Target, a chemotaxis protein from Pseudomonas leptonychotis (possibly a single domain of it): MSNQQFLMPGDYFFGQYDGNLLTLLGSCVAVTLWHPRLQLAALTHFLLPRGQRFDPQDTHYGEAVFNQLQADMARLGTQPSEYLKGLFGGGTQMESKRGSDLNVAAKNVSFSCEQFELLGWRIDQQALGGSYRRLSLDARTGKVTCKDLQDCNQLRIRE

Starting minibinder: MSKKEELEERVKEILKAAENGEASFESVKKLLKEMVEHGEVDDEKMAKLLRIYHRLFRREFAR

In silico complex, binder last:
Amino acid sequence: MSNQQFLMPGDYFFGQYDGNLLTLLGSCVAVTLWHPRLQLAALTHFLLPRGQRFDPQDTHYGEAVFNQLQADMARLGTQPSEYLKGLFGGGTQMESKRGSDLNVAAKNVSFSCEQFELLGWRIDQQALGGSYRRLSLDARTGKVTCKDLQDCNQLRIRE
Amino acid sequence: MSKKEELEERVKEILKAAENGEASFESVKKLLKEMVEHGEVDDEKMAKLLRIYHRLFRREFAR
């Protein structure tokens, strides 16, 4: 049985790992990185783009996540172009369409795409919007697997 | 009572508490972590807890 490490919301991983990195995404966004030569993997899980004030250690927020990704690339002596990069998540839930739906998913997706553009990072893989997802990054090969969650109460089966 | 049945009962309790505005962030976080570690709780319950986790996080930390 291979090793597995699940990332809770706000968790952050960047390094070598002999196993699978896993997370579960609702309106949150995961950034994945894979360095094929050095076999470095990153998996993130942020909930909101920014807090009221910047905290570089709080990876519940996207601004900290992107800051730490850049810092870790530099610490390891690598360039962003050496990584395959992915964006996943930003699913929507069936909630009220009024003010309780702050459109967090759309804000996270927009923020992530804007950060990639600002940094000059290419999106090599993506699955944004849509349903909630299970995400797995095999940190031995760089393979990303993304599986939609089904909600029986929201799914109609047509014949 | 199996571990799966225990976790699912706790999910029902937390969902009810959340409807009443009484669920704590730490209790939802702890349950979600236990479900992940033990597996075999259905995707619908996981998704509901994630929504509650996000809502409570915003209320307690992102204001």
């Amino acid at each position: 049985m291979s090793n597995q490490q699940f990332l809770m919301p706000g968790d952050y991983f960047f390094g070598q790992y002999d196993g699978n990195l896993l997370t579960l995404l609702g309106s949150c966004v995961a950034v994945t990185l894979w360095h094929p030569r050095l076999q470095l993997a990153a998996l993130t899980h942020f909930l909101l783009p920014r807090g009221q004030r910047f905290d570089p250690q709080d990876t519940h927020y996207g601004e900290a996540v992107f800051n730490q990704l850049q810092a870790d690339m530099a610490r390891l002596g690598t360039q962003p172009s050496e990584y395959l990069k992915g964006l996943f998540g930003g699913g929507t839930q069936m909630e009220s369409k009024r003010g309780s739906d702050l459109n967090v998913a759309a804000k996270n997706v927009s923020f992530s795409c804007e950060q990639f553009e600002l940094l000059g990072w290419r999106i090599d893989q993506q699955a944004l919007g849509g349903s909630y997802r299970r995400l797995s990054l095999d940190a031995r090969t760089g393979k990303v697997t993304c599986k939609d969650l089904q909600d029986c109460n929201q799914l109609r089966i047509r014949e | 009572m199996s571990k799966k049945e225990e976790l699912e009962e706790r999910v029902k309790e937390i969902l009810k508490a959340a409807e009443n505005g009484e669920a704590s962030f730490e209790s939802v976080k702890k349950l979600l972590k236990e479900m992940v570690e033990h597996g075999e709780v259905d995707d619908e319950k996981m998704a509901k807890l994630l929504r509650i986790y996000h809502r409570l996080f915003r209320r307690e930390f992102a204001r």

All structures and outcomes here were predicted by computation, and none was measured.

## Mutant 1: E44D

E44D, in binder helix 3, was computed to be neutral relative to the starting design, which remained the reference, the best design so far. E44 had no consistent partner on the target. The shorter aspartate touched target C152, to no evident benefit.

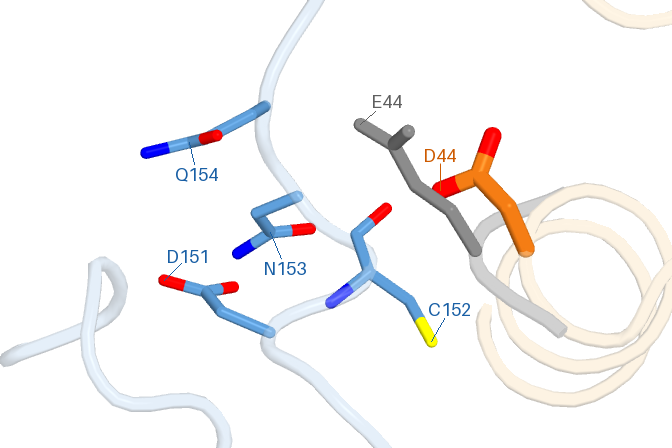
E44D near target D151, C152 and Q154, with the old side chain in gray, the new one in orange and target residues in blue. Dashes in these pictures mark polar contacts in a single prediction; the discussion ignores those that don't recur across predictions.

## Mutant 2: R51S

Shortening R51 to serine in helix 3 left predicted binding about the same. The arginine had rested against target Y132, which serine only grazed, and binder D43 lost target L149. New contacts may have compensated: binder K48 reached target L155, and binder R58 formed a salt bridge with target D101.

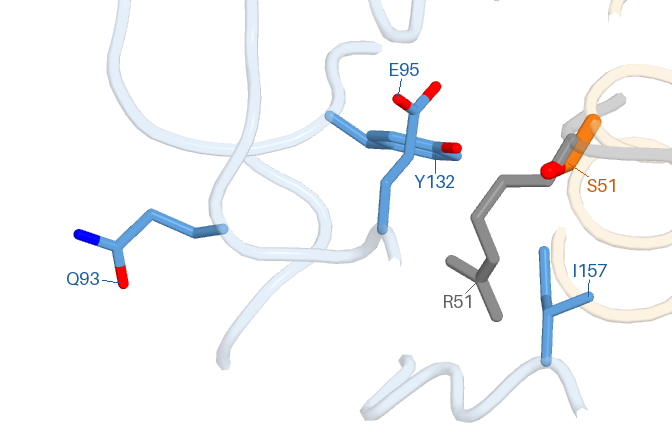
R51S with target Q93, E95, Y132 and I157.

## Mutant 3: F57T

F57T was predicted to weaken binding severely. Late in helix 3, the phenyl ring had nestled against target L47, H60 and Y61, whereas the mutant could not be placed reliably. A small, polar threonine probably could not cover this largely hydrophobic and aromatic patch.

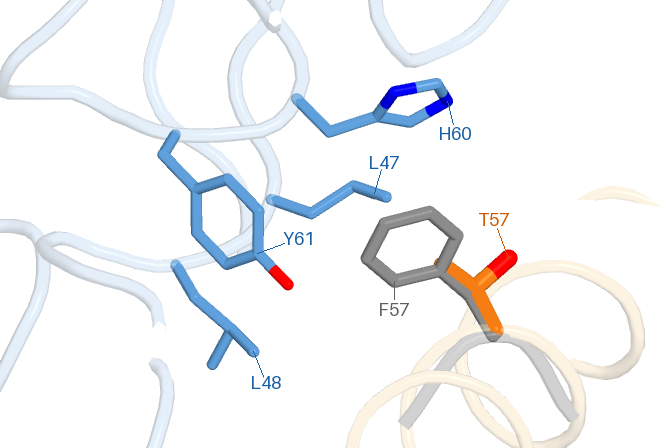
F57T with target L47, L48, H60 and Y61.

## Mutant 4: D43Y

D43Y, early in helix 3, was level with the reference by the score. Aspartate had formed a salt bridge with target R134 and touched L149. Tyrosine hydrogen-bonded to R134, kept L149 and spread onto target L24, C152 and R156, while binder H54 gained target V104. The broader contact may simply have offset the lost charge pair.

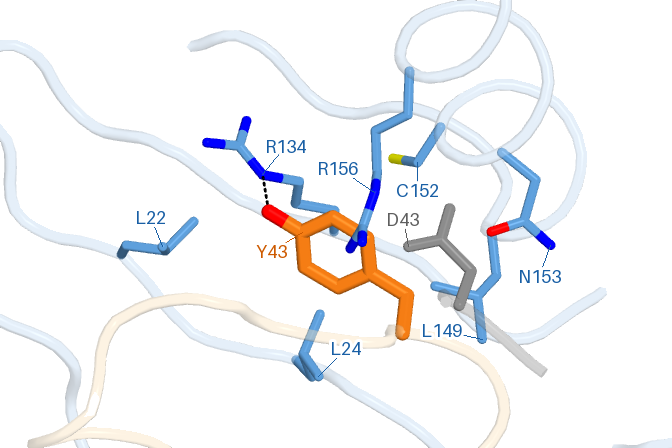
D43Y with target L24, R134, L149, C152 and R156.

## Mutant 5: F57E

Glutamate in place of F57 was computed to be highly unfavorable. As with threonine, no dependable binding arrangement emerged. Putting a carboxylate where the ring had met target L47, H60 and Y61 would both remove nonpolar surface and risk burying a charge.

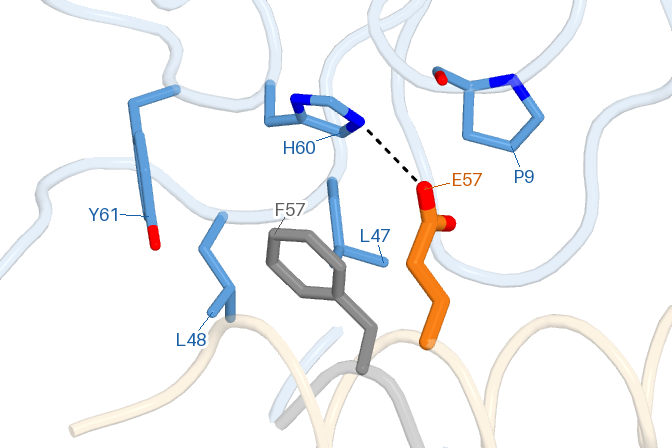
F57E with target P9, L47, H60 and Y61.

## Mutant 6: D43E

The D43E mutation made no appreciable difference to the predicted stability of the complex. Glutamate kept the salt bridge with target R134 but gave up L149, suggesting that either acid could serve here.

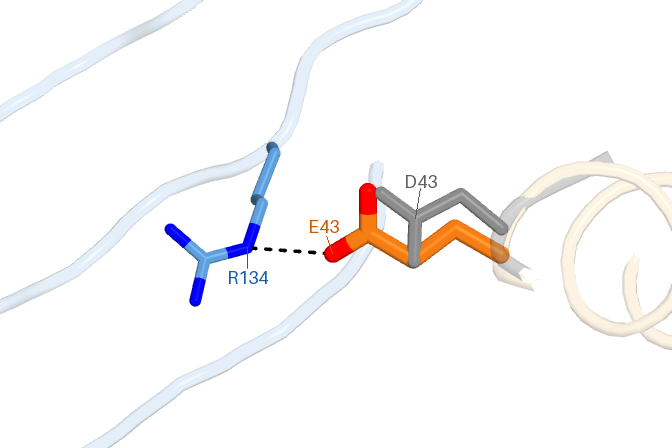
D43E and target R134, with the old binder laid onto the new pose.

## Mutant 7: F57W

For F57W, predicted binding was essentially unchanged. Tryptophan retained target L47, H60 and Y61, added L48 and hydrogen-bonded to H60. The binder also shifted, moving its Y53 from target L47 to M8 and bringing its R51 near the similarly charged target R98. Taken with threonine and glutamate, this suggested that the site favored a large aromatic group, with no net reward for exceeding phenylalanine.

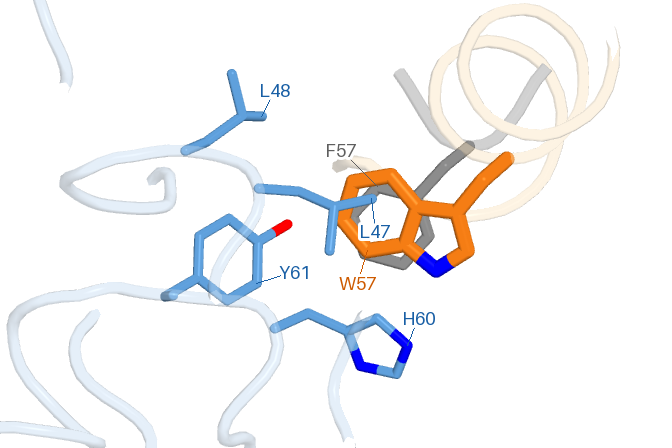
F57W with target L47, L48, H60 and Y61.

## Mutant 8: D43Q

D43Q was predicted to destabilize the complex. Glutamine kept target L149 but lost R134, and a new hydrogen bond from binder Y53 to the backbone of target P9 did not make up the difference. Aspartate, glutamate and tyrosine had all engaged R134, so that interaction, whether salt bridge or hydrogen bond, appeared to be what mattered.

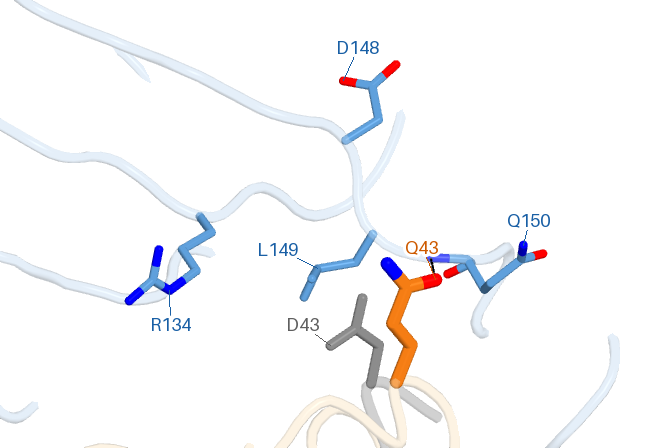
D43Q with target R134, D148, L149 and Q150.

## Mutant 9: L32N

In helix 2, L32N was inferior by the score. Leucine had lain against target M8; asparagine touched both M8 and F6, but its polar amide was probably a poor match for them. The binder moved, its Y53 gaining target M8 and a hydrogen bond to the P9 backbone but losing L47, and its R58 losing target L48.

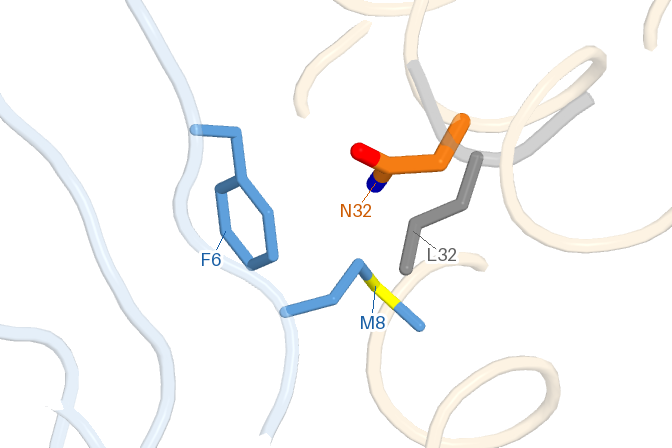
L32N near target F6 and M8, with the old binder laid onto the new pose.

## Mutant 10: K29R and Y53W

Together, K29R in helix 2 and Y53W in helix 3 were predicted to weaken binding greatly, and the complex could not be modelled with confidence. K29 had only brushed target M8, whereas Y53 had sat against target P9 and L47. Crowding by the larger indole was plausible, but neither mutation was tested alone.

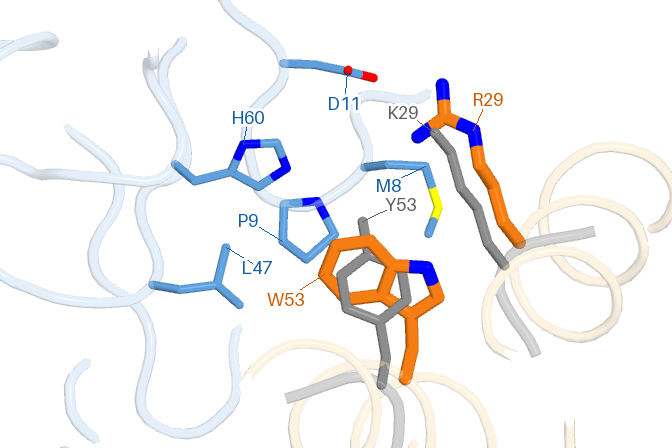
Y53W and K29R with target M8, P9, D11, L47 and H60.

## Mutant 11: E44L

E44L was predicted to strengthen binding, and the mutant became the reference. Neither glutamate nor leucine held a persistent contact with the target, so the contacts did not explain the gain. Leucine suits helices and removed a negative charge that the earlier aspartate had kept, but either explanation was conjecture.

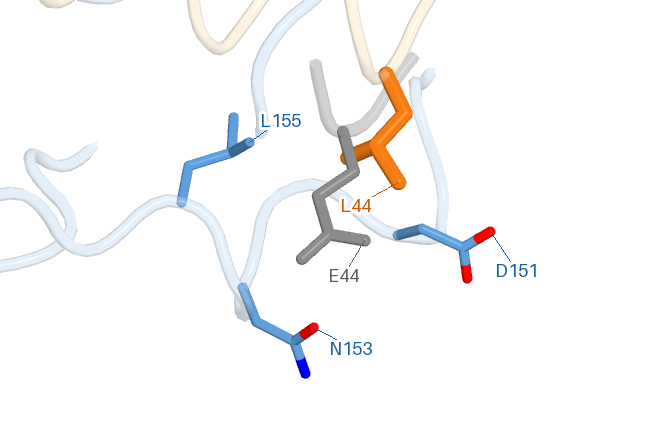
E44L near target D151, N153 and L155.

## Mutant 12: R55D

Reversing the charge in helix 3 with R55D was computed to be roughly neutral, and the E44L design stayed the reference. Arginine had touched target I157 and E159 and hydrogen-bonded to the R158 backbone. Aspartate lost these contacts and sat near the acidic target D101, while binder R51 traded target Y132 for a hydrogen bond to Q93. The contacts with the target's tail therefore seemed dispensable.

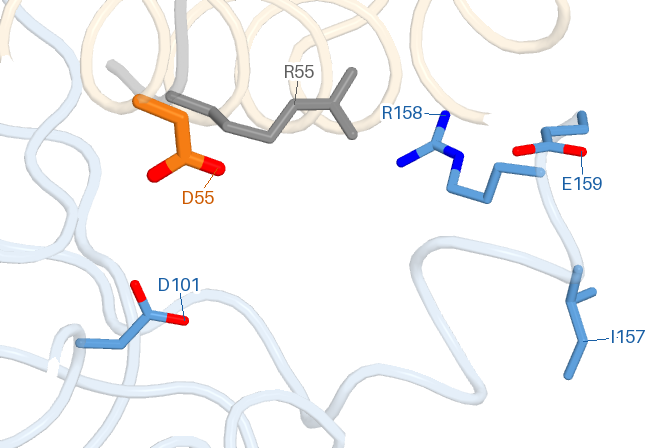
R55D with target D101, I157, R158 and E159.

## Mutant 13: L50F and R51I

The helix 3 pair L50F and R51I was superior by the score, and both were carried forward. Leucine had reached only target P9 and L24, whereas phenylalanine extended to F6, M8 and H45, apparently filling the hydrophobic site more completely. Isoleucine kept the arginine's contacts with target Y132 and L155 without its hydrogen bond to Y132. Binder Y53 also gained target H60. This mutant alone could not apportion the credit.

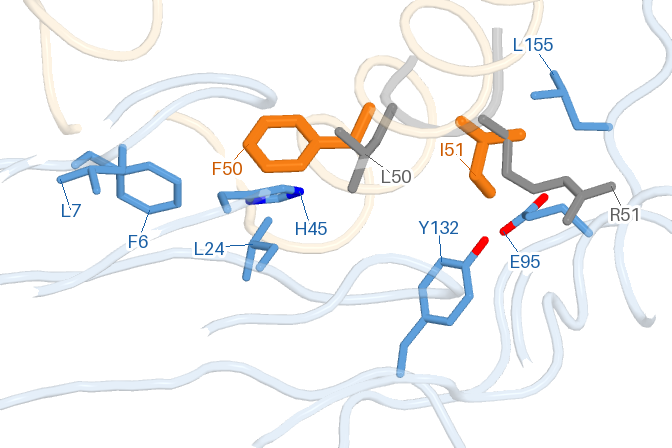
L50F and R51I with target F6, L24, H45, Y132 and L155.

## Mutant 14: F50K

Against the new reference, F50K was computed to be unfavorable. Lysine lost target M8 but kept F6, P9, L24 and H45, and it hydrogen-bonded to target T23 and the backbones of L7 and L24. Those bonds probably did not repay the cost of losing the ring and drawing a charge out of water.

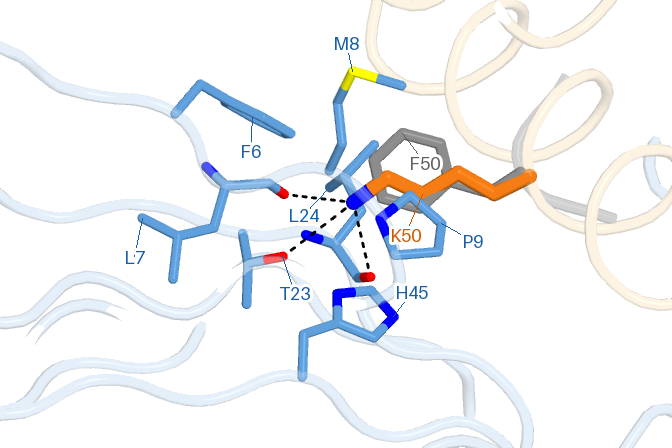
F50K with target F6, L7, M8, P9, T23, L24 and H45.

## Mutant 15: A62M

A62M, in the binder's C-terminal loop, neither strengthened nor weakened predicted binding and was not kept. Methionine settled against target L48 and Y61, which alanine had scarcely reached. Added contact from a potentially mobile chain end may have been worth little.

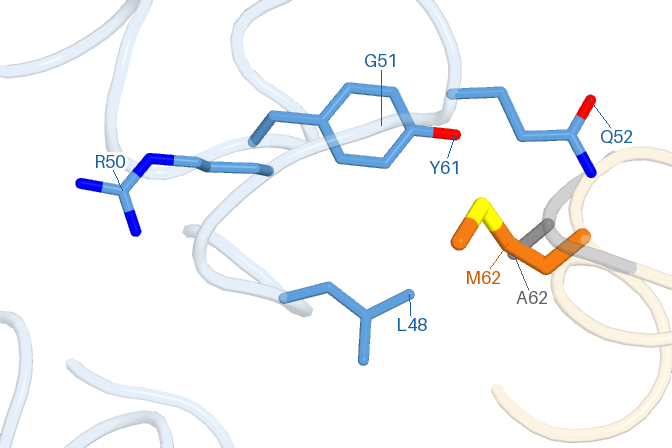
A62M with target L48, Q52 and Y61.

## Mutant 16: F50L

Restoring leucine with F50L, while keeping I51, was predicted to destabilize the complex. The side chain fell back to target P9 and L24, losing F6, M8 and H45. Binder Y53 lost target H60, although binder M46 gained target L24. This isolated a contribution from F50, and the lysine and leucine results together favored a broad, uncharged ring.

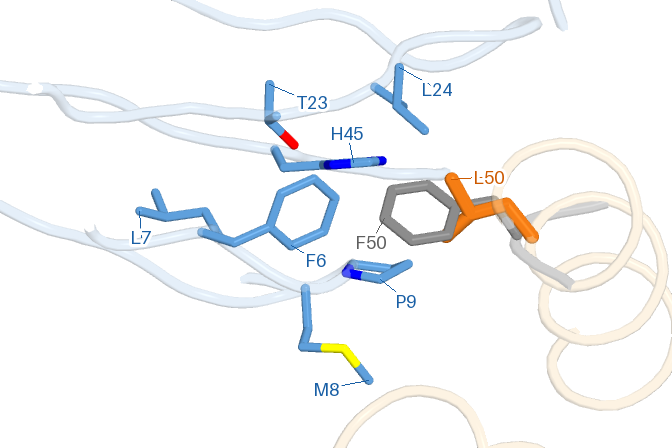
F50L with target F6, M8, P9, L24 and H45.

## Mutant 17: V36I

V36I, in helix 2, was computed to be favorable and became the reference. Both side chains met target F6 and M8, so the extra carbon probably made an existing hydrophobic fit snugger. Elsewhere, binder Y53 gained target M8 and binder R55 gained target E159, while binder H54 lost a hydrogen bond to the target L47 backbone.

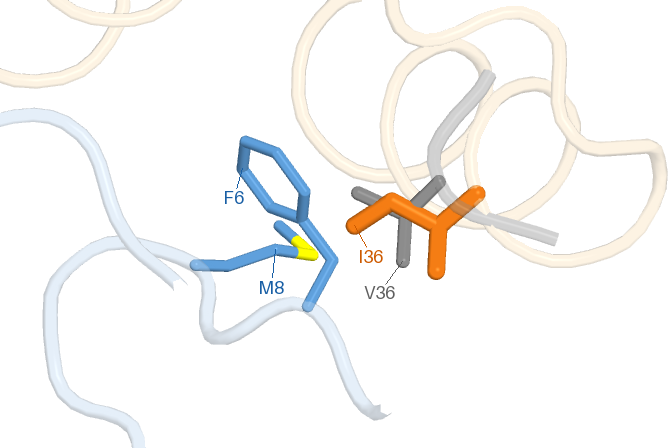
V36I with target F6 and M8.

## The final design

The best design carried V36I, E44L, L50F and R51I. It was far superior to the start by the score, and its interface was predicted with confidence.

Final sequence: MSKKEELEERVKEILKAAENGEASFESVKKLLKEMIEHGEVDDLKMAKLFIIYHRLFRREFAR

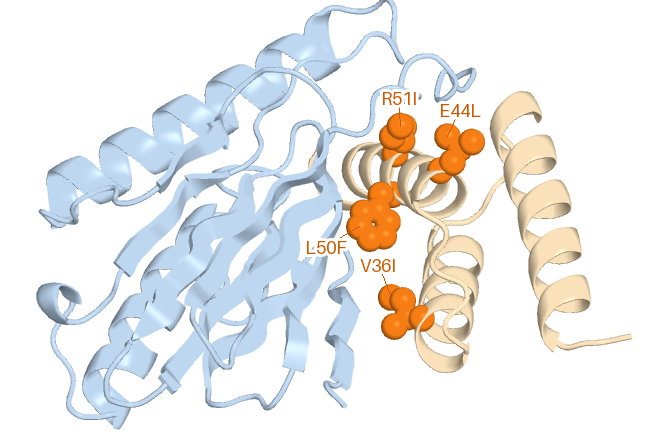
The whole final complex, with the target in pale blue, the binder in pale orange and the side chains that differ from the start as orange spheres.

## What this target wants

The predictions favored nonpolar coverage of the target's F6, M8, P9 and L24 patch, with binder F50 reaching across it and L32 and I36 supporting from helix 2. They also favored an aromatic residue at binder position 57, phenylalanine or tryptophan, against target L47, H60 and Y61. Binder Y53 linked these patches and warranted caution, since the only mutant altering it, a double, fared very poorly.

At binder position 43, the predictions favored an acid or tyrosine able to engage target R134. Leucine was preferred at 44 and touched target L155 in the final model, although its original gain remained unexplained. Binder I51 lay against target Y132, L155 and I157, but its own benefit was never isolated. Positions 51, 55 and 62 tolerated substantial changes.

The predictions disfavored threonine or glutamate at binder position 57, lysine or leucine at 50, asparagine at 32 and glutamine at 43. Extra contacts alone often brought no predicted gain; matching their chemistry to the target surface appeared to matter more.